# Nanobody replacements against a Coriobacteriaceae DUF192 domain

The surface covered by this nanobody was a patch of strands and neighbouring loops on a DUF192 domain-containing protein from Coriobacteriaceae. It mixed exposed backbone and charged side chains with prolines and other nonpolar residues.

Target sequence: MSFKYDIPCVATTRSGAEVPLSLRAAKTFRDKAIGYMGARSIAKFCGTVYSRGRSFHTLFMRIPVDVCWIGRFDPSNQSWPVVSLDASVAPWRILFAPRGAVGGIEVAPGTFTESDRPLLIRRLD

Starting nanobody: DVQLQASGGGSVQAGGSLRLSCVASQNISAISFVGWYRQVPGSQRERVALILLGGIYYAGSVEGRFTISRDNAKNSIYLQMNNLKPEDSAVYYCRALIPFSYWGQGTQVTVSS

Structure prediction before any mutation:
Amino acid sequence: MSFKYDIPCVATTRSGAEVPLSLRAAKTFRDKAIGYMGARSIAKFCGTVYSRGRSFHTLFMRIPVDVCWIGRFDPSNQSWPVVSLDASVAPWRILFAPRGAVGGIEVAPGTFTESDRPLLIRRLD
Amino acid sequence: DVQLQASGGGSVQAGGSLRLSCVASQNISAISFVGWYRQVPGSQRERVALILLGGIYYAGSVEGRFTISRDNAKNSIYLQMNNLKPEDSAVYYCRALIPFSYWGQGTQVTVSS
């Protein structure tokens, strides 16, 4: 099962560290509903951006996932502000967007830590 | 502290080719982000080509003409530039994340009609 990760990004964390990301956009309701169901791994530093969505599920997941809750995309800076991080969310969970979030970015587990969470994710394309 | 040394620039006629090299002062085999950017005076640096774990990415204006590559054994990042056009004239900078962003000092490419 192969995804096209066509959106190069960089996340900036609380410490100022920069974490490269390769994302794919979830464009359809089907993309949003399926996510990474059945996947045995997510490639390191890869993930999916859901630019709108107030809930996430990990039903039928085989692996945990890091979830970055994001605000509205800022086209002047080509970036999403990061509202909060749910690190290593276990399979078989339902998550709801915190206040201020309008979407989320789902990435490989262990991409981020709570102590040095991402603050901003910038597109590089 | 990491140093990136870019080289290979020069003057060439339109339609010509150049190969840029960027040598890192430390081992780059574990680095998941490397790239080339360019800048003309008065403008922001623009992305030219990137290598990330998720794939290789090019600016639309250079796709099919430029090829980015890396040689981890030589701690080097390359940009092969073919079919050069006058609008490709710029200072070219290499970039790596380790985990902070490090930039080379740049190498000038000048393409004449």

All structures and outcomes here came from comparing computed models, and none was measured. Numbering runs sequentially along each chain, without an antibody scheme.

At the start, the binder's CDR3 lay along the target's Gly16 to Pro20, while CDR2 reached Tyr5, Pro8, Ser22 and Phe45. CDR1 and framework Arg47 met the target's Leu124.

## The CDR loops across the site

Round 1 tried F33M/L52A/L53W/S101R, and the variant was predicted to bind far less tightly than the running best, then the starting design. The binder's Phe33 had rested on the target's Pro20 and Leu124, Leu52 on Pro8, and Leu53 on Lys44 and Phe45. The binder's Ser101 backbone had hydrogen-bonded to the target's Glu18. No reliable pose emerged, so no single replacement could be blamed.

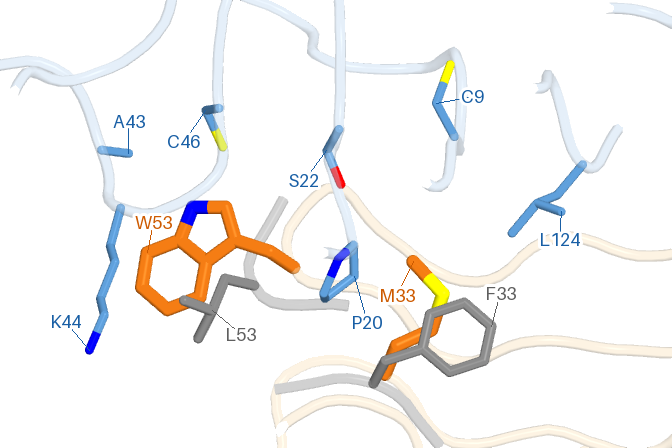
F33M and L53W near the target's Pro20, Lys44 and Leu124, with old side chains gray, new ones orange and target residues blue. In every panel, a dashed line is a polar contact in that particular model; the text goes by what most predictions agree on, which may be fewer bonds.

Carrying Y57H/S101T in round 2, the binder was severely impaired in predicted binding and could not be placed with confidence. Its Tyr57 had packed against the target's Tyr5, Asp6 and Pro8, hydrogen-bonding to the Tyr5 backbone and to Ser22. Histidine has a shorter reach, and threonine adds a branch beside the backbone that held Glu18, but their effects were not separated.

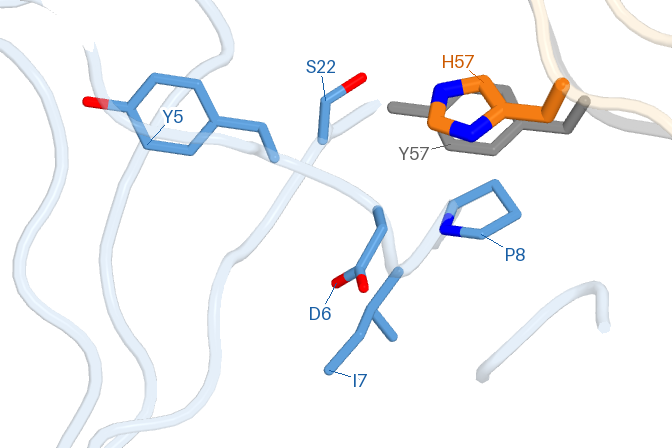
Y57H beside the target's Tyr5, Asp6, Pro8 and Ser22.

Introducing A30P/L53F/Y57E/P99Q in round 3 sharply lowered predicted binding. The binder's Ala30 had made no lasting contact, whereas Pro99 had paired backbone to backbone with the target's Glu18. Glutamate at 57 removed a ring and may have brought negative charge near the target's Asp6, though the pose was too uncertain to tell.

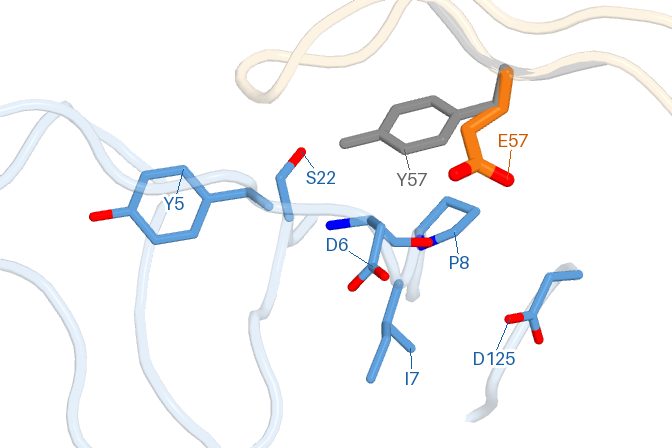
Y57E, overlaid on the earlier design's pose, near the target's Tyr5, Asp6 and Pro8.

The I31F/V34M/G54D/P99G variant of round 4 was expected to bind much more weakly than the running best. The binder's Ile31 and Val34, both in CDR1, had not steadily touched the target, while the Gly54 backbone had bonded to the target's Ser22. Removing one glycine and adding another could have reshaped both CDR2 and CDR3, but no dependable complex was available to check.

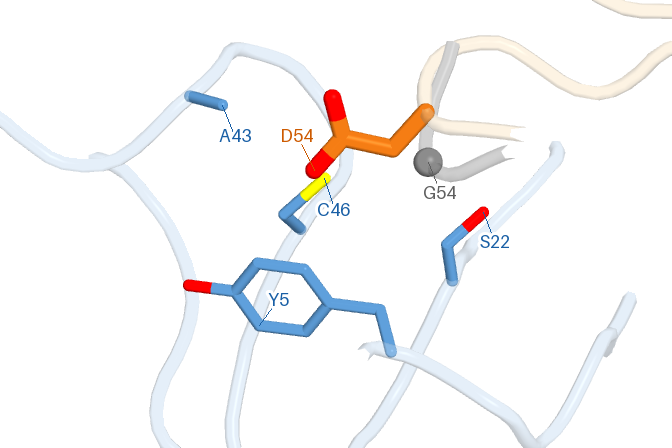
G54D, superimposed on the earlier design's pose, near the target's Tyr5, Ser22 and Cys46.

With L52S/L53G/Y57I/P99S in round 5, modelled binding was again heavily impaired and the placement unresolved. Stripping back both leucines and the tyrosine plausibly left CDR2 too little surface against the target's Pro8 and Phe45. None of the variants so far was kept.

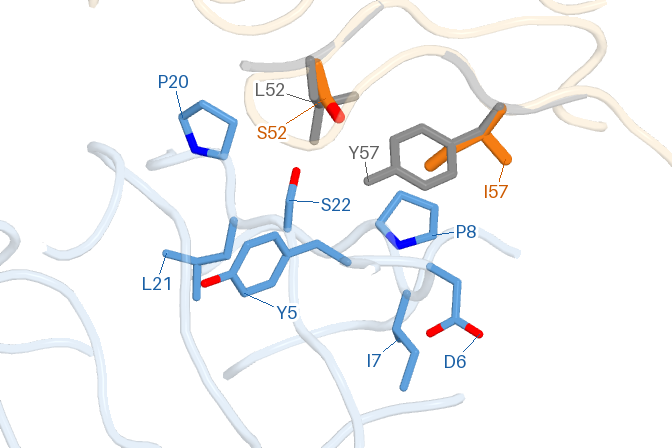
Y57I and L52S, laid onto the earlier design's pose, around the target's Tyr5, Pro8 and Ser22.

## CDR3 and the edge near the target's Phe45

Introducing I98R in round 6 raised predicted binding, and it became the running best. Neither isoleucine nor arginine at this CDR3 position made steady contact with the target, so the contacts did not explain the gain.

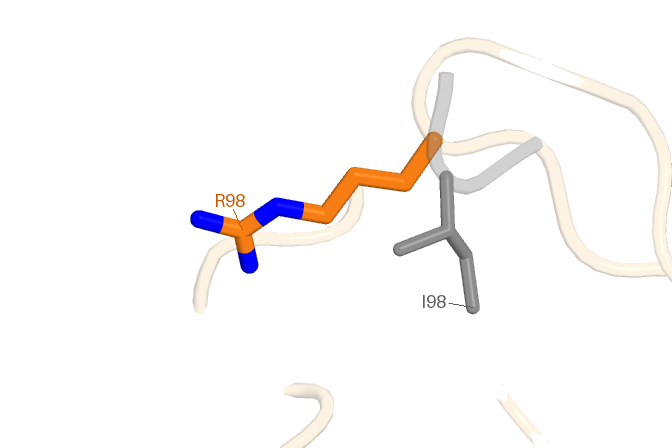
I98R, with no target residue near enough to be drawn.

Round 7 added L53E/P99G, which was predicted to bind far more tightly than the running best and was carried forward. The binder's Leu53 had packed on the target's Lys44 and Phase-neighbour Phe45, whereas Glu53 only grazed these, Ser22 and Cys46. The binder's Gly99 gave up proline's packing on the target's Ala17 but kept the backbone bond to Glu18.

Glutamate may suit the neighbourhood of a lysine, and glycine may let the backbone pairing relax, but neither was tested alone. P99G had also been part of round 4, so its company evidently mattered.

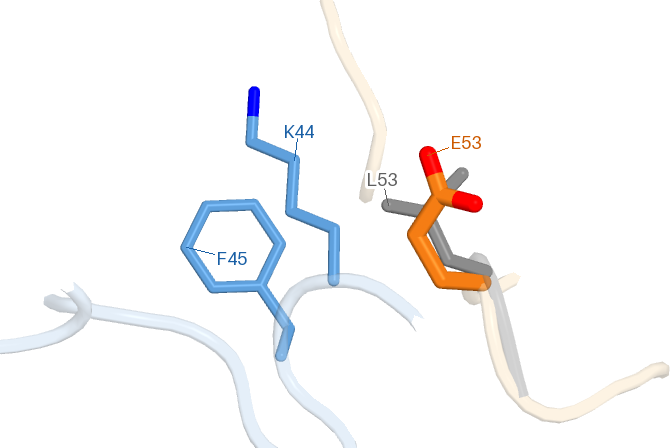
L53E next to the target's Lys44 and Phe45.

Carrying G54H in round 8, the binder was impaired in predicted binding, and the replacement was dropped. Its His54 packed on the target's Ala43 and Cys46, but the backbone bond to Ser22 disappeared, as did the binder's Ser32 contact with Phe45. The bulky ring may have nudged the loops off this edge.

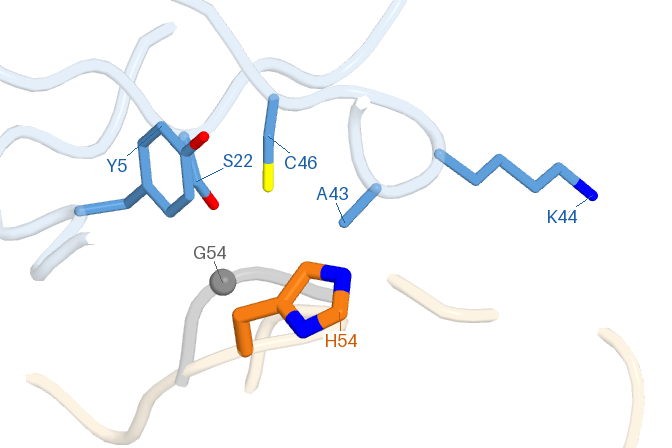
G54H among the target's Ser22, Ala43 and Cys46.

Introducing R95L/G99Q in round 9 greatly lowered computed binding and left no trustworthy pose. The binder's Arg95 had formed a salt bridge with the target's Glu18, which leucine cannot do. That was a likely cause, although glutamine could also have disturbed Gly99's backbone bond to the same residue.

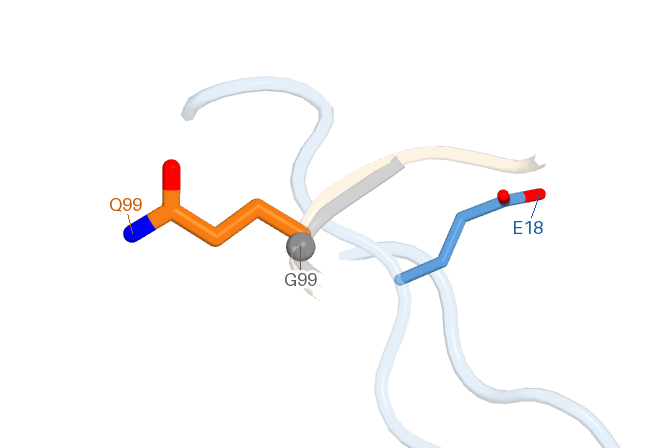
G99Q, placed on the earlier design's pose, beside the target's Glu18.

## CDR2 between the target's Tyr5 and Ser22

Round 10 combined I31F/G54D/G55I/Y57H, which was expected to bind more tightly and became the running best. The binder's Ile55 packed on the target's Tyr5, where glycine had made no steady contact. His57 let go of Tyr5 but retained the target's Asp6, Pro8 and the Ser22 hydrogen bond. Asp54 lost glycine's bond to Ser22, and neither it nor Phe31 held a lasting contact.

Elsewhere, the binder's Leu52 shifted from the target's Pro8 toward Pro20 and Leu21, and Arg47 picked up Asp125, while Phe33 lost Val10 and Leu50 lost Leu124. Ile55 may have compensated for the smaller ring at 57, which would fit Y57H faring differently in round 2, but no variant isolated it.

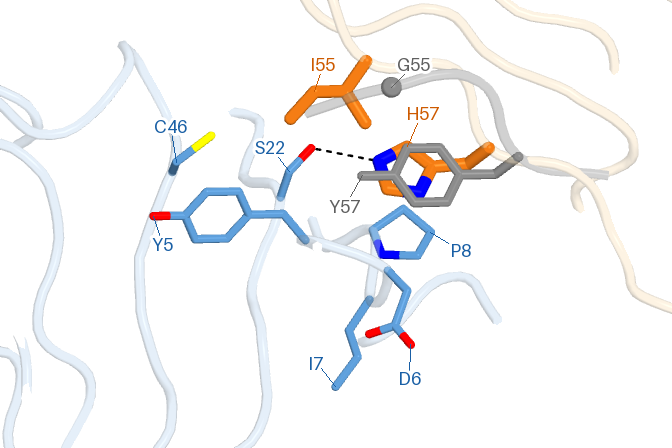
Y57H and G55I near the target's Tyr5, Asp6, Pro8 and Ser22.

With L52Y/S101R in round 11, predicted binding was far below the running best, and no convincing complex formed. The binder's Leu52 had been nestled against the target's Pro20, Leu21, Ser22 and Phe45, where tyrosine might not fit. Its Ser101 had by now bonded to the target's Glu18 through both backbone and side chain, a geometry that the much longer arginine would struggle to copy.

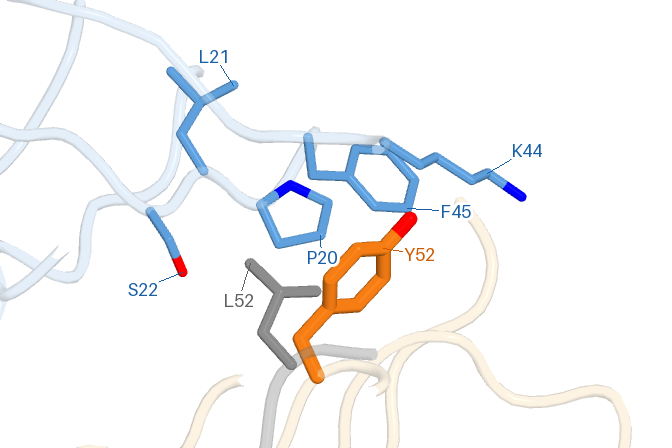
L52Y, overlaid on the earlier design's pose, against the target's Pro20, Leu21, Ser22 and Phe45.

Introducing I55V/R95H in round 12 cut modelled binding steeply, leaving the pose uncertain. Valine only trimmed the side chain resting on the target's Tyr5. Histidine, shorter than arginine and mostly neutral, seemed the likelier problem because it would substitute poorly in the salt bridge with the target's Glu18.

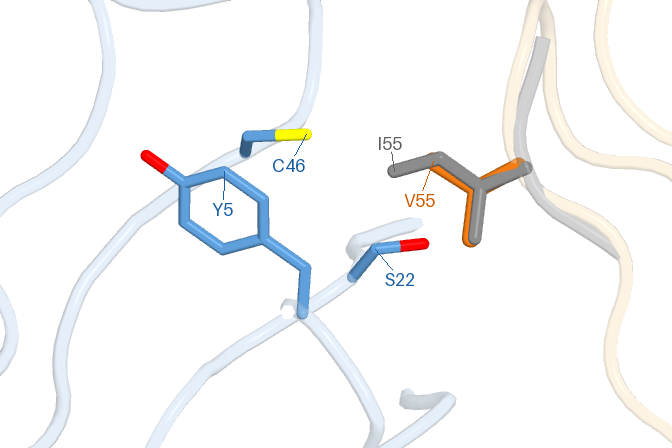
I55V near the target's Tyr5, Ser22 and Cys46.

## Along the target's Gly16 to Pro20

In round 13, the L52P/S101G variant was predicted to bind far less tightly than the running best, with no settled position on the target. Proline could have distorted CDR2 over the target's Pro20, while glycine removed the hydroxyl that bonded to Glu18. Either might have sufficed.

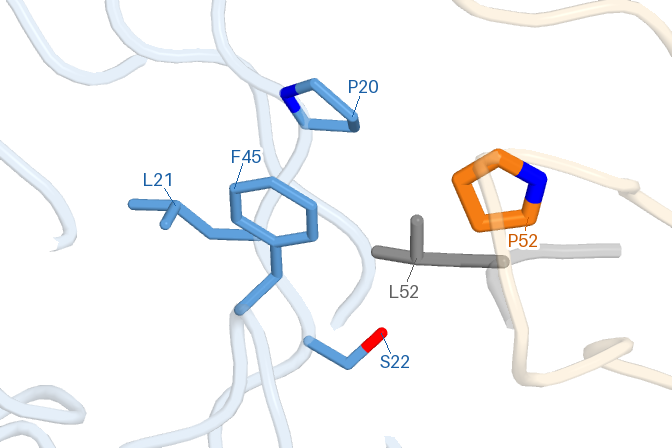
L52P beside the target's Pro20, Leu21, Ser22 and Phe45.

Carrying F100Y in round 14, the binder was essentially unchanged in predicted binding, so Phe100 stayed. Phenylalanine had packed on the target's Ala17, and tyrosine covered Gly16 as well. Its hydroxyl found no hydrogen-bond partner on the target, suggesting that the ring did the work.

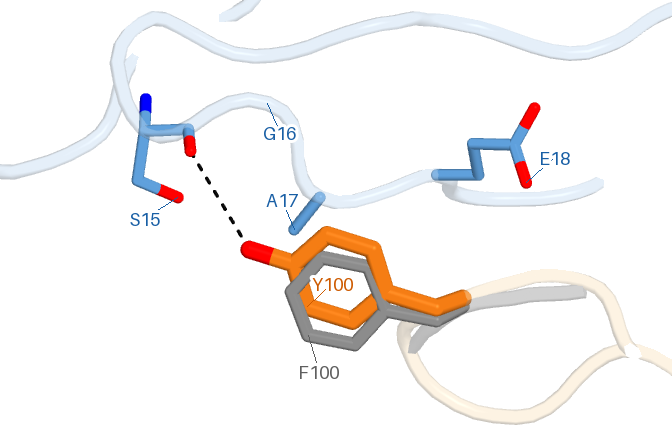
F100Y alongside the target's Gly16, Ala17 and Glu18.

Introducing L52V/G99A in round 15 left predicted binding about intact and was not adopted. The binder's Val52 only brushed the target's Pro20 and Ser22, while Ala99 preserved the backbone bond to Glu18. The binder's Glu53 gained a salt bridge with the target's Lys44, and Leu50 regained Leu124, perhaps offsetting the thinner packing.

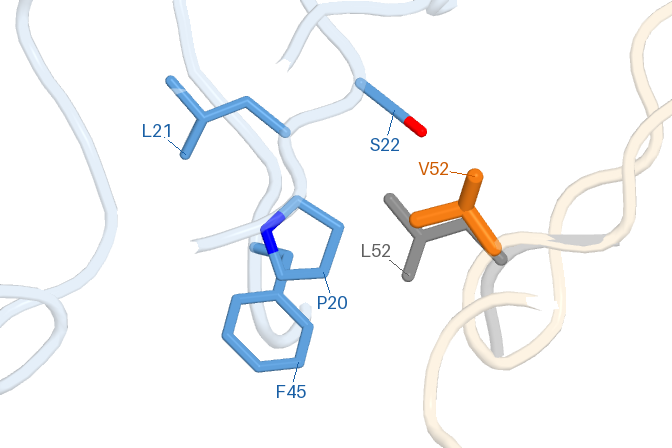
L52V facing the target's Pro20, Leu21, Ser22 and Phe45.

The S32D/R95V/L97I/G99V variant of round 16 was expected to bind much more weakly and could not be positioned reliably. Aspartate put a charge where the binder's Ser32 had met the target's Phe45, and Val95 could not bridge to Glu18. Branching at 97 and 99 might also have upset the binder's Leu97 packing on the target's Val10, Glu18 and Pro20, or the backbone pairing beside it.

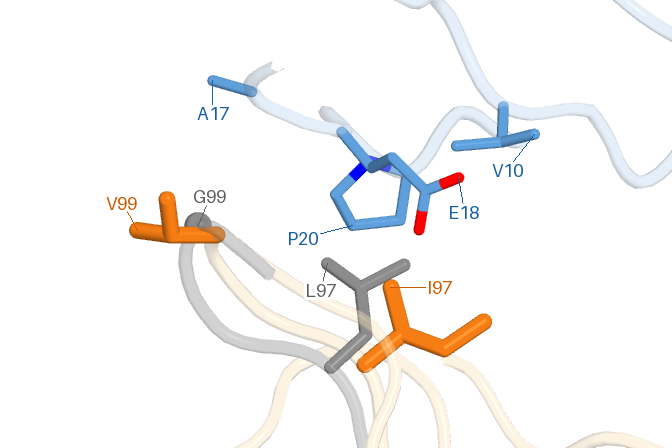
L97I and G99V near the target's Val10, Ala17, Glu18 and Pro20.

## What this target wants from a binder

The best design came from round 10 and carried I31F/L53E/G54D/G55I/Y57H/I98R/P99G. It had a confidently modelled interface and was predicted to bind far better than the start.

Final nanobody: DVQLQASGGGSVQAGGSLRLSCVASQNISAFSFVGWYRQVPGSQRERVALILEDIIHYAGSVEGRFTISRDNAKNSIYLQMNNLKPEDSAVYYCRALRGFSYWGQGTQVTVSS

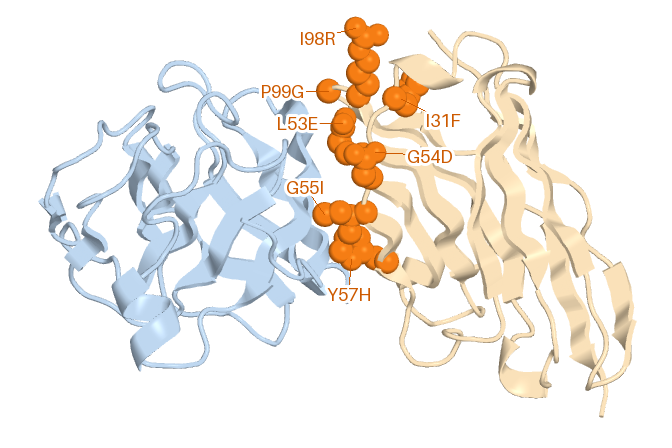
The whole final complex, with the target pale blue, the binder pale orange and side chains differing from the start as orange spheres.

The predictions favored a CDR3 built around the target's Glu18: Arg95 for the salt bridge, a small residue at 99 for backbone pairing, and Ser101 for hydrogen bonds. Every variant replacing Arg95 or Ser101 fared far worse, although each carried other replacements too. Either phenylalanine or tyrosine served at 100, and arginine was preferred to isoleucine at 98 for unexplained reasons.

The favored design covered the target's Pro20 with nonpolar Phe33, Leu52 and Leu97, and held Leu124 with Phe33 and Arg47. In CDR2, it placed acidic Glu53 by the target's Lys44 and Phe45, aliphatic Ile55 on Tyr5, and the hydrogen-bonding ring of His57 by Pro8 and Ser22. The models argued against histidine at 54 and, less directly, against straying from a mid-sized aliphatic residue at 52 or giving up the bonds to the target's Glu18.